The target was a DUF192 domain-containing protein from Elusimicrobiota, possibly a single domain of the full protein. Its site combined a helical, largely hydrophobic patch with loops rich in aromatic residues and arginines.

Target sequence: MKCTLKRTGEVLAKEVEIANTYFTRLKGLMFRRGLEPGKGLLLDPCPQIHTCFMRFNIDAVFFNKDGLVLYVAEQMKPWRFGRFVRGSRYTLELPGGTLAGRVKKGDEVLLS

The starting antibody Fv: VH: QVQLLESGAELARPGASVKLSCKASGYDFGILFMQWVRQRPGQGLEWIGAILPLFGAARYSQKFKGKATLTADTSSSTASMQLSSLASEDSAVYYCARGFFFIDYWGQGTSVTVSS VL: DIQMTQSPSSLSASLGGKVTITCKANQDIEDNLAWYQHKPGKGPRLLIYYADELESGISSRFSGSGSGRDYSFSISNLEPEDAATYYCLQTYEMPWTFGGGTKLEIK

This is the structural model for those sequences.
């Protein structure tokens, strides 16, 4: 599965791993040494994230069931708790620095 | 119904160690942080640390590194805090408290008194 | 660590009145702030989370507001049972940090 930004056609992640169980959402990217460029983790459902026990920064895109971006967190450090994002169904986690300002609230993303 | 049953009051001598326990029930113990907080006489609340029992992994306030050791036993749903090298300034009420994104349930507190 | 400055350290107020307590963080904590009531001999009690969300079973006389670094907590229509010490807690980054507390006395 990949994720693209509809406005520009840019591929945000070429290979998206899905975390749609209670355990996989809790664990997320914990204890990993990193996340390869072009990879991402989709948390479903997920209105709020954490970076406890992570070893690297992440970028995160929060969006609703229709692909509308509701919130973007860039370069989120380990040991943080993100804000609660009302209406968010999904959160896509990416290597820190992947977004580089390209995604804003109000953009649309496509999972394909 | 959520319950946090803390071990009883402790009286200890300087230099000793004590182990405080907190038995949880009424929720999935492994998946929420167990937080530990203290209050010294006449002082405010101080966050000590937290443990995520499923992974046995903890984070500490810098002040309490080397003083406190957090453990959890998922088979008995019991979180524990060992306080080492006790001194008079460690006399306080110690709380276990449950919560992942914030603390949503507190134990009643365990008194620790360090006296010669 | 994130520093939380809570004000005032103590106050007295009359029954039926209103009080406001503030907490200021030394950085943006993205609404990750909770408010607790603590009475002697008991564990603290959660009142407000995410800066402005009222915990289930807590009176609507309690309210929270704020964003970024600046947060406020208010109690309206004060009752005798509101005499307690109140604490904010930032939950944005571990280590978590409490404000210094506010002791409320009811005249």
């Amino acid at each position: 599965m990949k994720c693209t930004l509809k406005r520009t056609g840019e591929v945000l992640a070429k290979e998206v791993e899905i975390a749609n169980t209670y355990f996989t959402r809790l664990k997320g990217l914990m204890f990993r040494r990193g996340l390869e460029p072009g990879k991402g983790l989709l948390l479903d459902p997920c209105p709020q994230i954490h970076t406890c026990f992570m070893r690297f920064n992440i970028d995160a895109v929060f969006f609703n069931k229709d692909g509308l971006v509701l919130y973007v967190a860039e370069q989120m450090k380990p040991w943080r708790f993100g804000r609660f994002v009302r209406g968010s169904r999904y959160t896509l986690e990416l290597p820190g620095g992947t977004l580089a300002g390209r995604v804003k609230k109000g953009d649309e993303v496509l999972l394909s | 119904q959520v319950q946090l049953l803390e071990s009883g009051a402790e009286l200890a001598r300087p230099g000793a160690s004590v182990k405080l326990s907190c038995k949880a029930s009424g929720y999935d113990f492994g998946i929420l942080f167990m937080q530990w907080v203290r209050q010294r006489p006449g002082q405010g609340l101080e966050w000590i640390g937290a443990i995520l029992p499923l992974f046995g992994a903890a984070r500490y306030s810098q002040k309490f590194k080397g003083k406190a050791t957090l453990t959890a036993d998922t088979s008995s749903s019991t979180a524990s805090m060992q306080l080492s090298s006790l001194a008079s300034e460690d006399s306080a009420v110690y709380y276990c408290a449950r919560g992942f994104f914030f603390i949503d349930y507190w134990g009643q507190g365990t008194s620790v008194t360090v006296s010669s | 660590d994130i520093q939380m400055t809570q004000s005032p350290s103590s106050l007295s107020a009359s029954l039926g009145g209103k009080v406001t307590i503030t907490c200021k963080a030394n950085q943006d904590i993205e609404d990750n702030l909770a408010w607790y009531q603590h009475k002697p001999g008991k564990g603290p009690r959660l009142l407000i989370y995410y800066a402005d969300e009222l915990e289930s079973g807590i009176s609507s006389r309690f309210s929270g507001s704020g964003s970024g670094r600046d947060y406020s907590f208010s109690i309206s229509n004060l009752e005798p049972e509101d005499a307690a010490t109140y604490y904010c807690l930032q939950t944005y980054e571990m280590p978590w940090t409490f404000g210094g507390g506010t002791k409320l006395e009811i005249k």

Binder residues are marked HC (heavy chain) or LC (light chain) and numbered sequentially along each chain; unmarked residues belong to the target. All structures and outcomes came from comparing predicted interfaces, and none was measured. Each variant was judged against the parent sequence, the best design up to that point.

The first variant combined HC Phe55Tyr in CDR-H2 with HC Phe101Leu in CDR-H3, and ranked far lower. HC Phe55 had nestled among Phe23, Leu26, Lys27, Met30 and Phe31, while HC Phe101 had rested against Gln48 and Phe81. The variant could not be placed reliably, so its contacts offered no explanation.

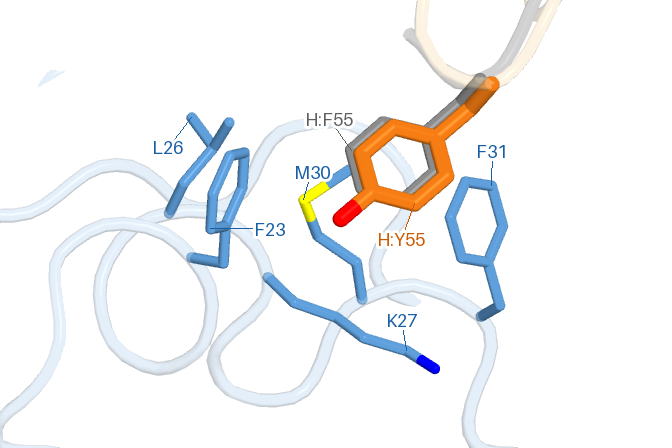
HC Phe55Tyr beside Phe23, Leu26, Lys27, Met30 and Phe31, with the old side chain gray, the new one orange and the target blue. Only one of the repeated predictions is pictured each time, with dashes for its possible hydrogen bonds; some don't hold up in repeat predictions, and the text doesn't count them.

With HC Ile31Leu in CDR-H1 and HC Leu52Tyr and HC Arg59Phe in CDR-H2, the modelled interface deteriorated sharply. HC Leu31 kept Tyr22 but exchanged Leu26 for Phe23, and the new aromatics kept their predecessors' partners, Phe53 and Trp79. HC Leu54 and HC Phe55 lost their hold on the helix, suggesting that added bulk had displaced CDR-H2. A new salt bridge from LC Asp52 to Arg86 did not compensate.

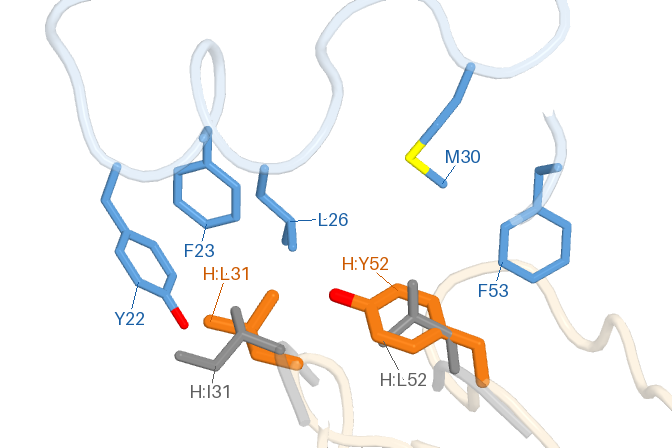
HC Ile31Leu and HC Leu52Tyr with Tyr22, Phe23, Leu26, Met30 and Phe53.

Pairing HC Phe55Tyr with LC Glu53Arg in CDR-L2 left the ranking essentially unchanged. The tyrosine retained Lys27, Met30 and Phe31 but let go of Phe23 and Leu26. The arginine gave up a salt bridge to Arg86, put a like charge near it and leaned on Phe84. That exposed bridge was apparently dispensable.

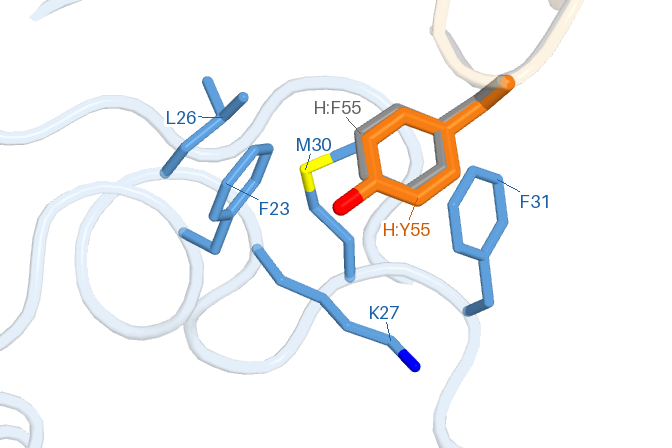
HC Phe55Tyr with Phe23, Leu26, Lys27, Met30 and Phe31.

HC Phe101Tyr together with LC Asn32Leu in CDR-L1 was expected to enhance affinity. The tyrosine preserved the ring's contacts, reached Ile49 and added a hydrogen bond to the Gln48 backbone. The leucine traded a hydrogen bond to the Phe81 backbone for nonpolar contact with Phe81 and Gly82, while LC Tyr50 stopped packing against Gln48. Either swap could have supplied the gain, and both entered the parent sequence.

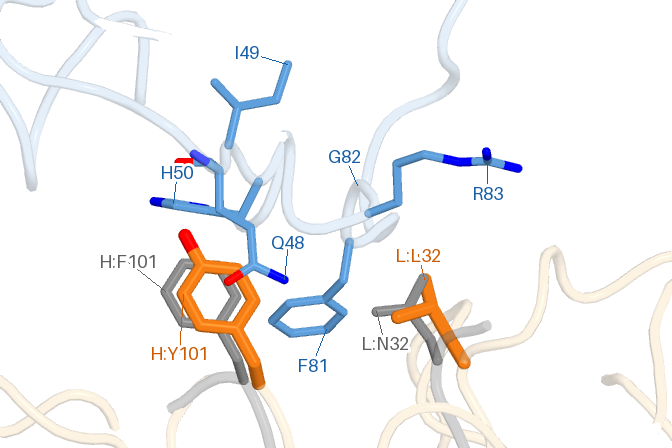
HC Phe101Tyr and LC Asn32Leu around Gln48, Ile49, Phe81 and Gly82.

The combination of HC Phe33Arg in CDR-H1, HC Leu52Lys and HC Phe55Ala was expected to reduce affinity greatly. HC Phe33 had covered Cys52 and Phe53, and HC Leu52 had also met Phe53. No dependable binding mode emerged, plausibly because charges now faced a hydrophobic surface and the ring against the helix was gone.

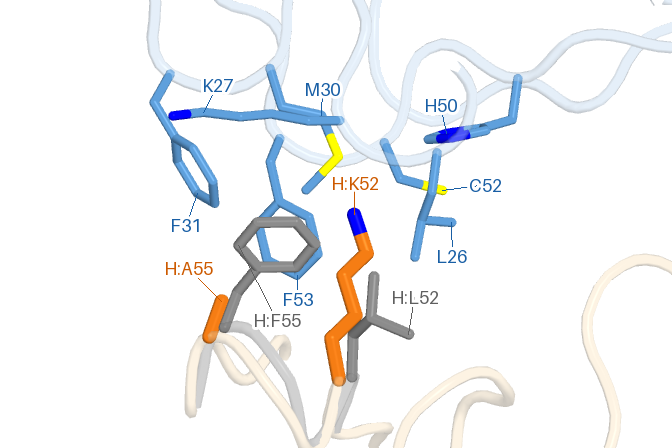
HC Phe55Ala and HC Leu52Lys, laid onto the parent's pose, near Leu26, Met30, Phe31, Cys52 and Phe53.

A variant carrying HC Phe55Tyr and the reversions HC Tyr101Phe and LC Leu32Asn ranked lower. The Gln48 backbone bond and the Ile49 and Gly82 contacts disappeared as the original interactions returned, and HC Tyr55 again missed Phe23 and Leu26. This supported the value of HC Tyr101 and LC Leu32 as a pair, without separating them.

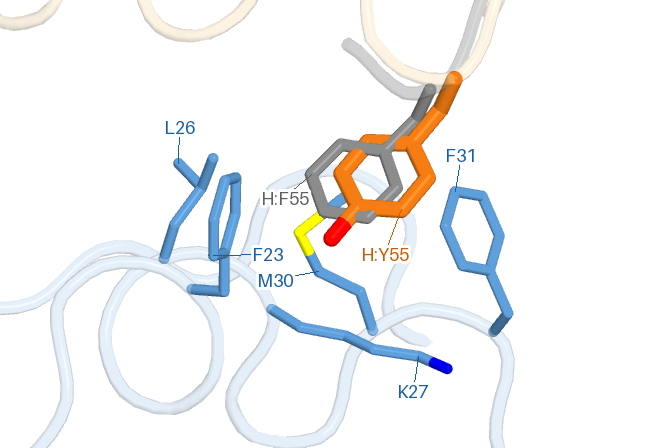
HC Phe55Tyr near Phe23, Leu26, Lys27, Met30 and Phe31.

HC Ala58Leu in CDR-H2 and LC Tyr50Leu in CDR-L2 were together expected to hurt badly. HC Ala58 had only grazed Phe53, and leucine merely brushed Phe53 and Trp79. LC Leu50 still met Phe84 but had no hydroxyl to bond with Gln48. That loss was a likely cost, although strain from the larger HC residue could not be excluded.

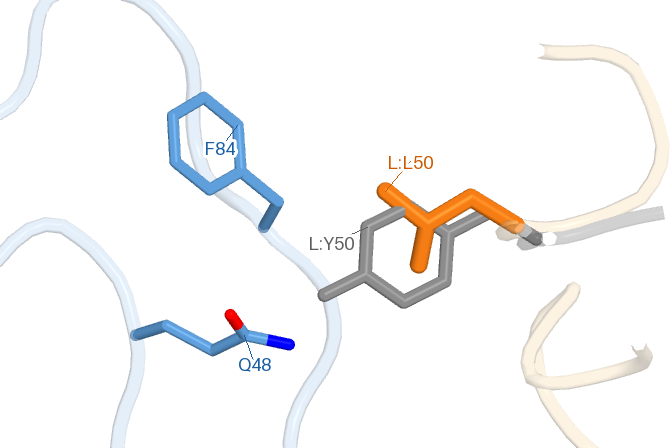
LC Tyr50Leu with Gln48 and Phe84.

Introducing HC Leu54Met in CDR-H2, HC Tyr101Phe and LC Met94Pro in CDR-L3 made the modelled interface deteriorate severely. The methionine reached Leu26 as well as Phe23, while HC Phe101 kept its packing but lost the Gln48 backbone bond. Proline, which has no amide hydrogen, lost the backbone bond to Trp79 along with the Phe81 contact. Nearby, LC Tyr92 lost its hydrogen bonds to Arg80 and Phe81. Despite scattered new contacts, disrupted backbone pairing between CDR-L3 and the target loop seemed the main problem.

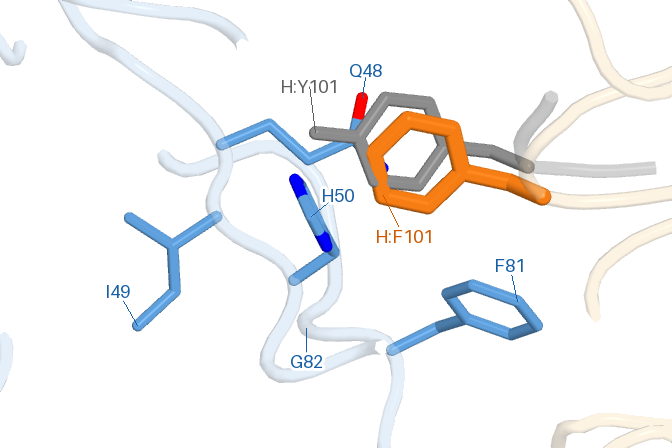
HC Tyr101Phe with Gln48, Ile49, His50, Phe81 and Gly82.

Predicted affinity held steady with HC Leu54Ala and HC Phe55Tyr. Alanine abandoned the leucine's contact with Phe23, and tyrosine again settled on Lys27, Met30 and Phe31. Neither position now touched Phe23, which suggested that this edge of the helix contributed little.

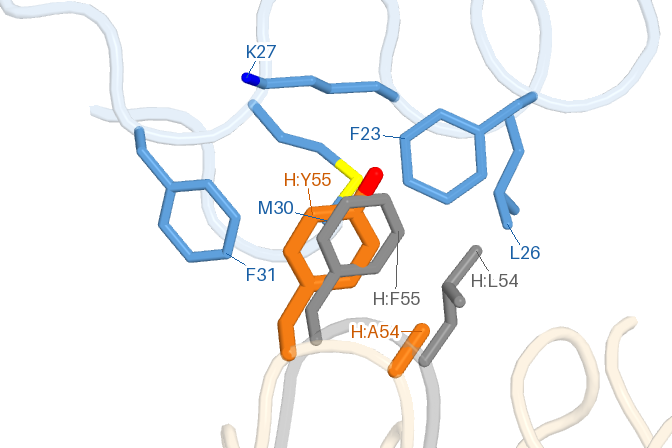
HC Phe55Tyr and HC Leu54Ala beside Phe23, Leu26, Lys27, Met30 and Phe31.

The variant with HC Arg59Tyr, HC Tyr101Asn and LC Leu32Thr ranked much lower. HC Tyr59 stayed against Trp79, but HC Asn101 kept only Phe81, losing Gln48 and Ile49, and LC Thr32 made no lasting contact. LC Met94 newly reached Cys52. The small polar side chains probably left the space around Phe81 underfilled.

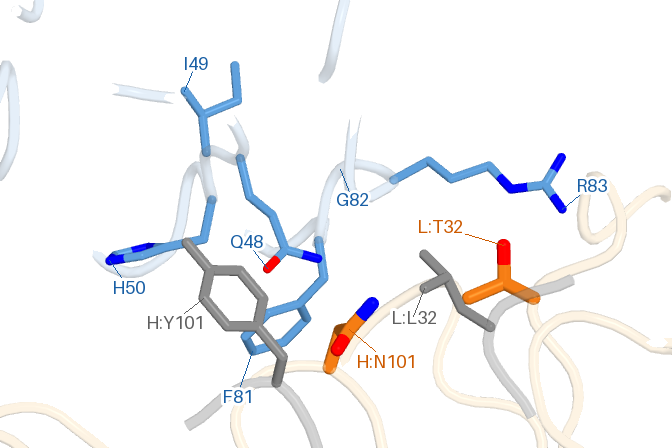
HC Tyr101Asn and LC Leu32Thr near Gln48, Ile49, Phe81 and Gly82.

A large drop in affinity was predicted for HC Phe55Gln with LC Tyr92Trp in CDR-L3. Glutamine reached only Met30 and Phe31, lacking a ring's broad face. Tryptophan kept the backbone pairing and added packing against Phe81, but lost the hydrogen bond to Arg80. HC Tyr101 also lost its Gln48 backbone bond and LC Leu32 its Gly82 contact, so the damage could not be assigned to one swap.

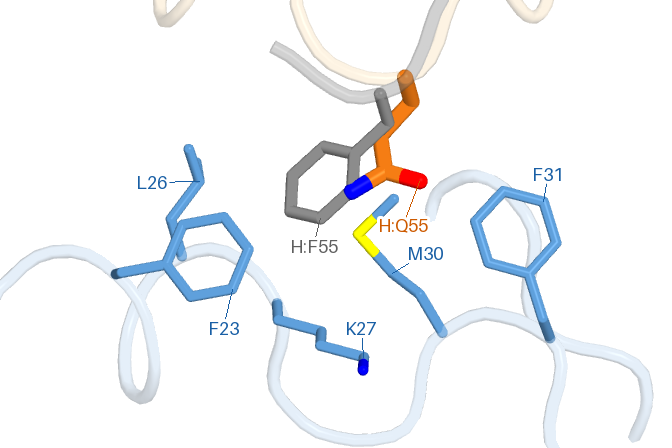
HC Phe55Gln with Phe23, Leu26, Lys27, Met30 and Phe31.

HC Leu52Met plus HC Tyr101Leu was expected to hurt considerably. The parent residues had engaged Phe53 and the region of Gln48, Ile49 and Phe81, respectively, but the variant's placement was too uncertain to read. Both variants with HC Leu101 had ended this way, which pointed to a need for an aromatic ring there.

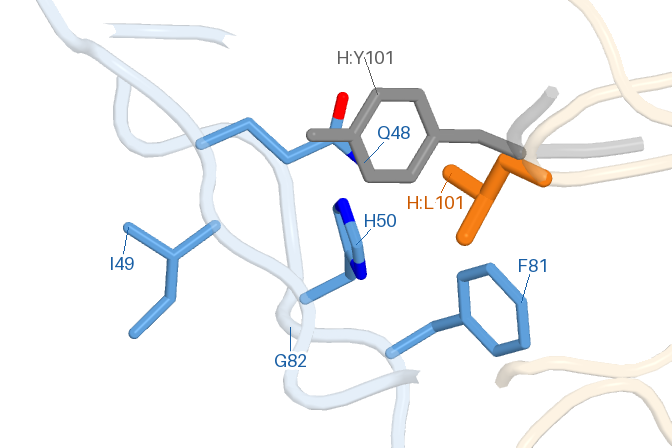
HC Tyr101Leu with Gln48, Ile49, His50, Phe81 and Gly82.

Combining HC Ile31Leu, HC Phe55Trp and HC Phe100Leu in CDR-H3 made no appreciable difference to the ranking. HC Leu31 kept Tyr22 and Leu26 and added a backbone hydrogen bond to Tyr22. Tryptophan covered the same patch as phenylalanine, whereas HC Leu100 retained Leu26 but lost His50 and Phe81. HC Leu52 picked up Met30, and LC Tyr50 packed against Gln48 again, so gains and losses may have cancelled.

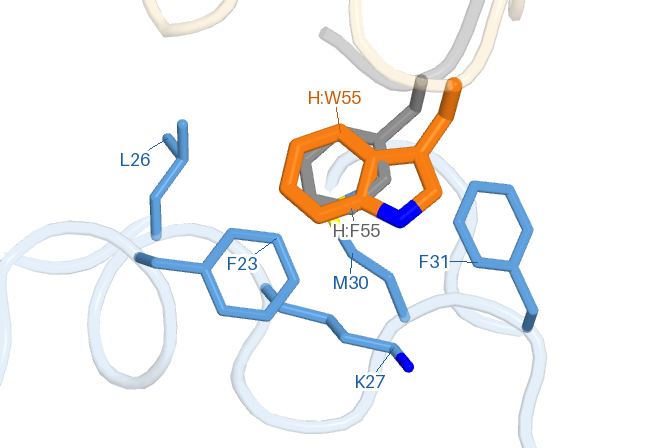
HC Phe55Trp against Phe23, Leu26, Lys27, Met30 and Phe31.

Under HC Leu52Val, HC Tyr101Arg and LC Tyr50Asn, the modelled interface deteriorated markedly. Valine still touched Phe53. Arginine hydrogen-bonded to Gln48 but lost Ile49 and Phe81, LC Asn50 reached neither Gln48 nor Phe84, and LC Leu32 slipped off Gly82. A polar bond to Gln48 apparently could not replace the aromatic packing around it.

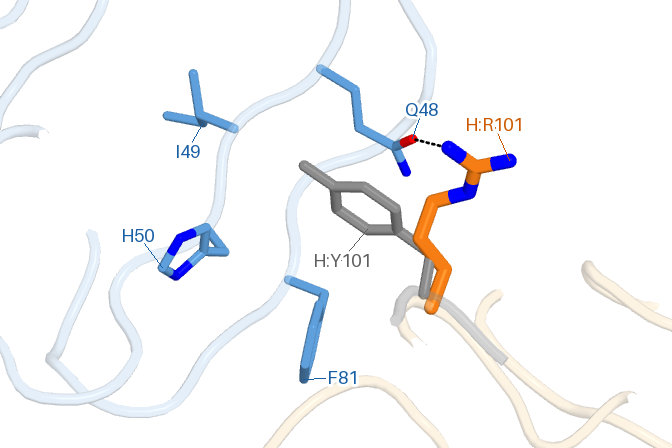
HC Tyr101Arg with Gln48, Ile49, His50 and Phe81.

The swaps HC Phe55Tyr, HC Gly56Asn in CDR-H2 and HC Phe102Tyr in CDR-H3 were jointly expected to help. HC Tyr55 sat as before, and HC positions 56 and 102 had no steady target contact in either design. LC Glu30 gained a salt bridge to Arg83, while HC Tyr101 lost Ile49. Since HC Tyr55 had brought no evident gain earlier, the other swaps may have acted through loop shape, though the contacts did not settle this. All three were carried into the parent sequence.

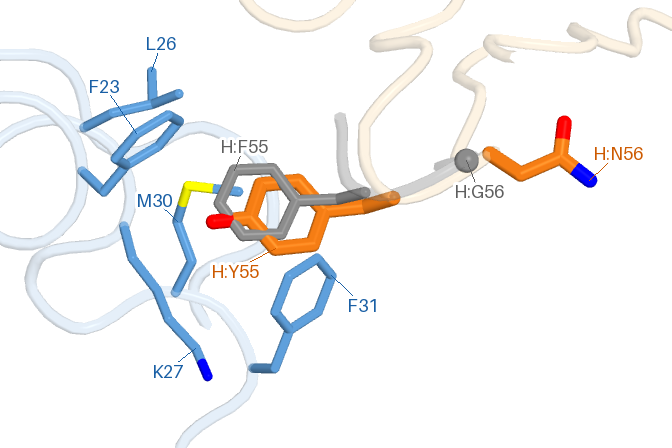
HC Phe55Tyr and HC Gly56Asn near Phe23, Leu26, Lys27, Met30 and Phe31.

HC Ala57Ser in CDR-H2, LC Glu53Gln and LC Glu93Asp in CDR-L3 together ranked lower. Serine kept Phe31 and Phe53 but brought a hydroxyl to those nonpolar rings. Glutamine lost the Arg86 salt bridge, and the shorter aspartate kept its bridge to Arg80 without packing against it. HC Tyr101 regained Ile49. The Arg86 bridge had been lost before without evident cost, so the serine or aspartate seemed the likelier cause.

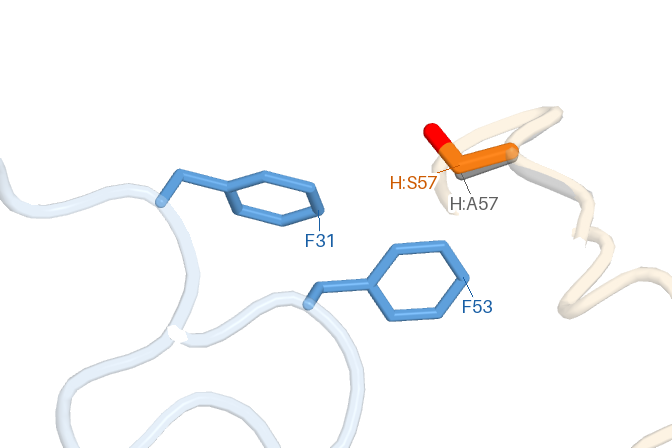
HC Ala57Ser with Phe31 and Phe53.

The best design carried HC Phe55Tyr, HC Gly56Asn, HC Phe101Tyr, HC Phe102Tyr and LC Asn32Leu. It ranked far higher than the start, and its interface was predicted with confidence.

Final sequence: VH: QVQLLESGAELARPGASVKLSCKASGYDFGILFMQWVRQRPGQGLEWIGAILPLYNAARYSQKFKGKATLTADTSSSTASMQLSSLASEDSAVYYCARGFYYIDYWGQGTSVTVSS VL: DIQMTQSPSSLSASLGGKVTITCKANQDIEDLLAWYQHKPGKGPRLLIYYADELESGISSRFSGSGSGRDYSFSISNLEPEDAATYYCLQTYEMPWTFGGGTKLEIK

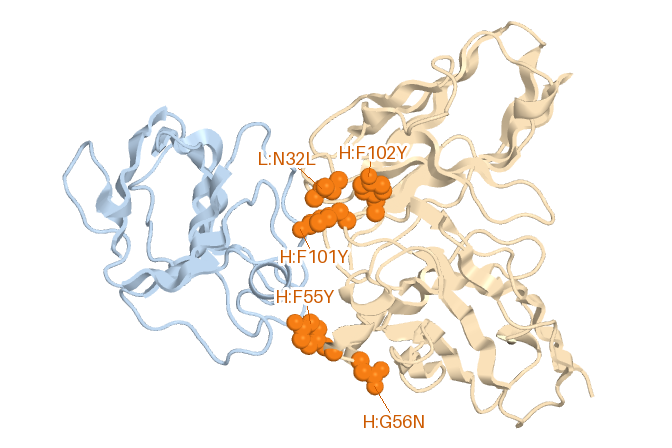
The whole final complex, with the target pale blue, the binder pale orange and side chains that differ from the start as orange spheres.

Overall, the predictions favored enclosing Phe81 with hydrophobic side chains, including tyrosine at HC 101, which also bonded to the Gln48 backbone, and leucine at LC 32. They favored keeping LC Tyr50 against Gln48 and Phe84, and preserving the backbone pairing of LC Tyr92 and LC Met94 with Phe81 and Trp79. The patch around Lys27, Met30 and Phe31 suited an aromatic at HC 55, whether phenylalanine, tyrosine or tryptophan, while Phe53 suited nonpolar residues at HC 33, 52 and 57. Glutamates at LC 30 and 93 complemented Arg83 and Arg80, whereas contacts with Phe23 and Arg86 appeared optional. Although swaps were always tested in combination, the predictions argued against nonaromatic residues at HC 55, HC 101 and LC 50, proline at LC 94, and charge or extra bulk facing Phe53.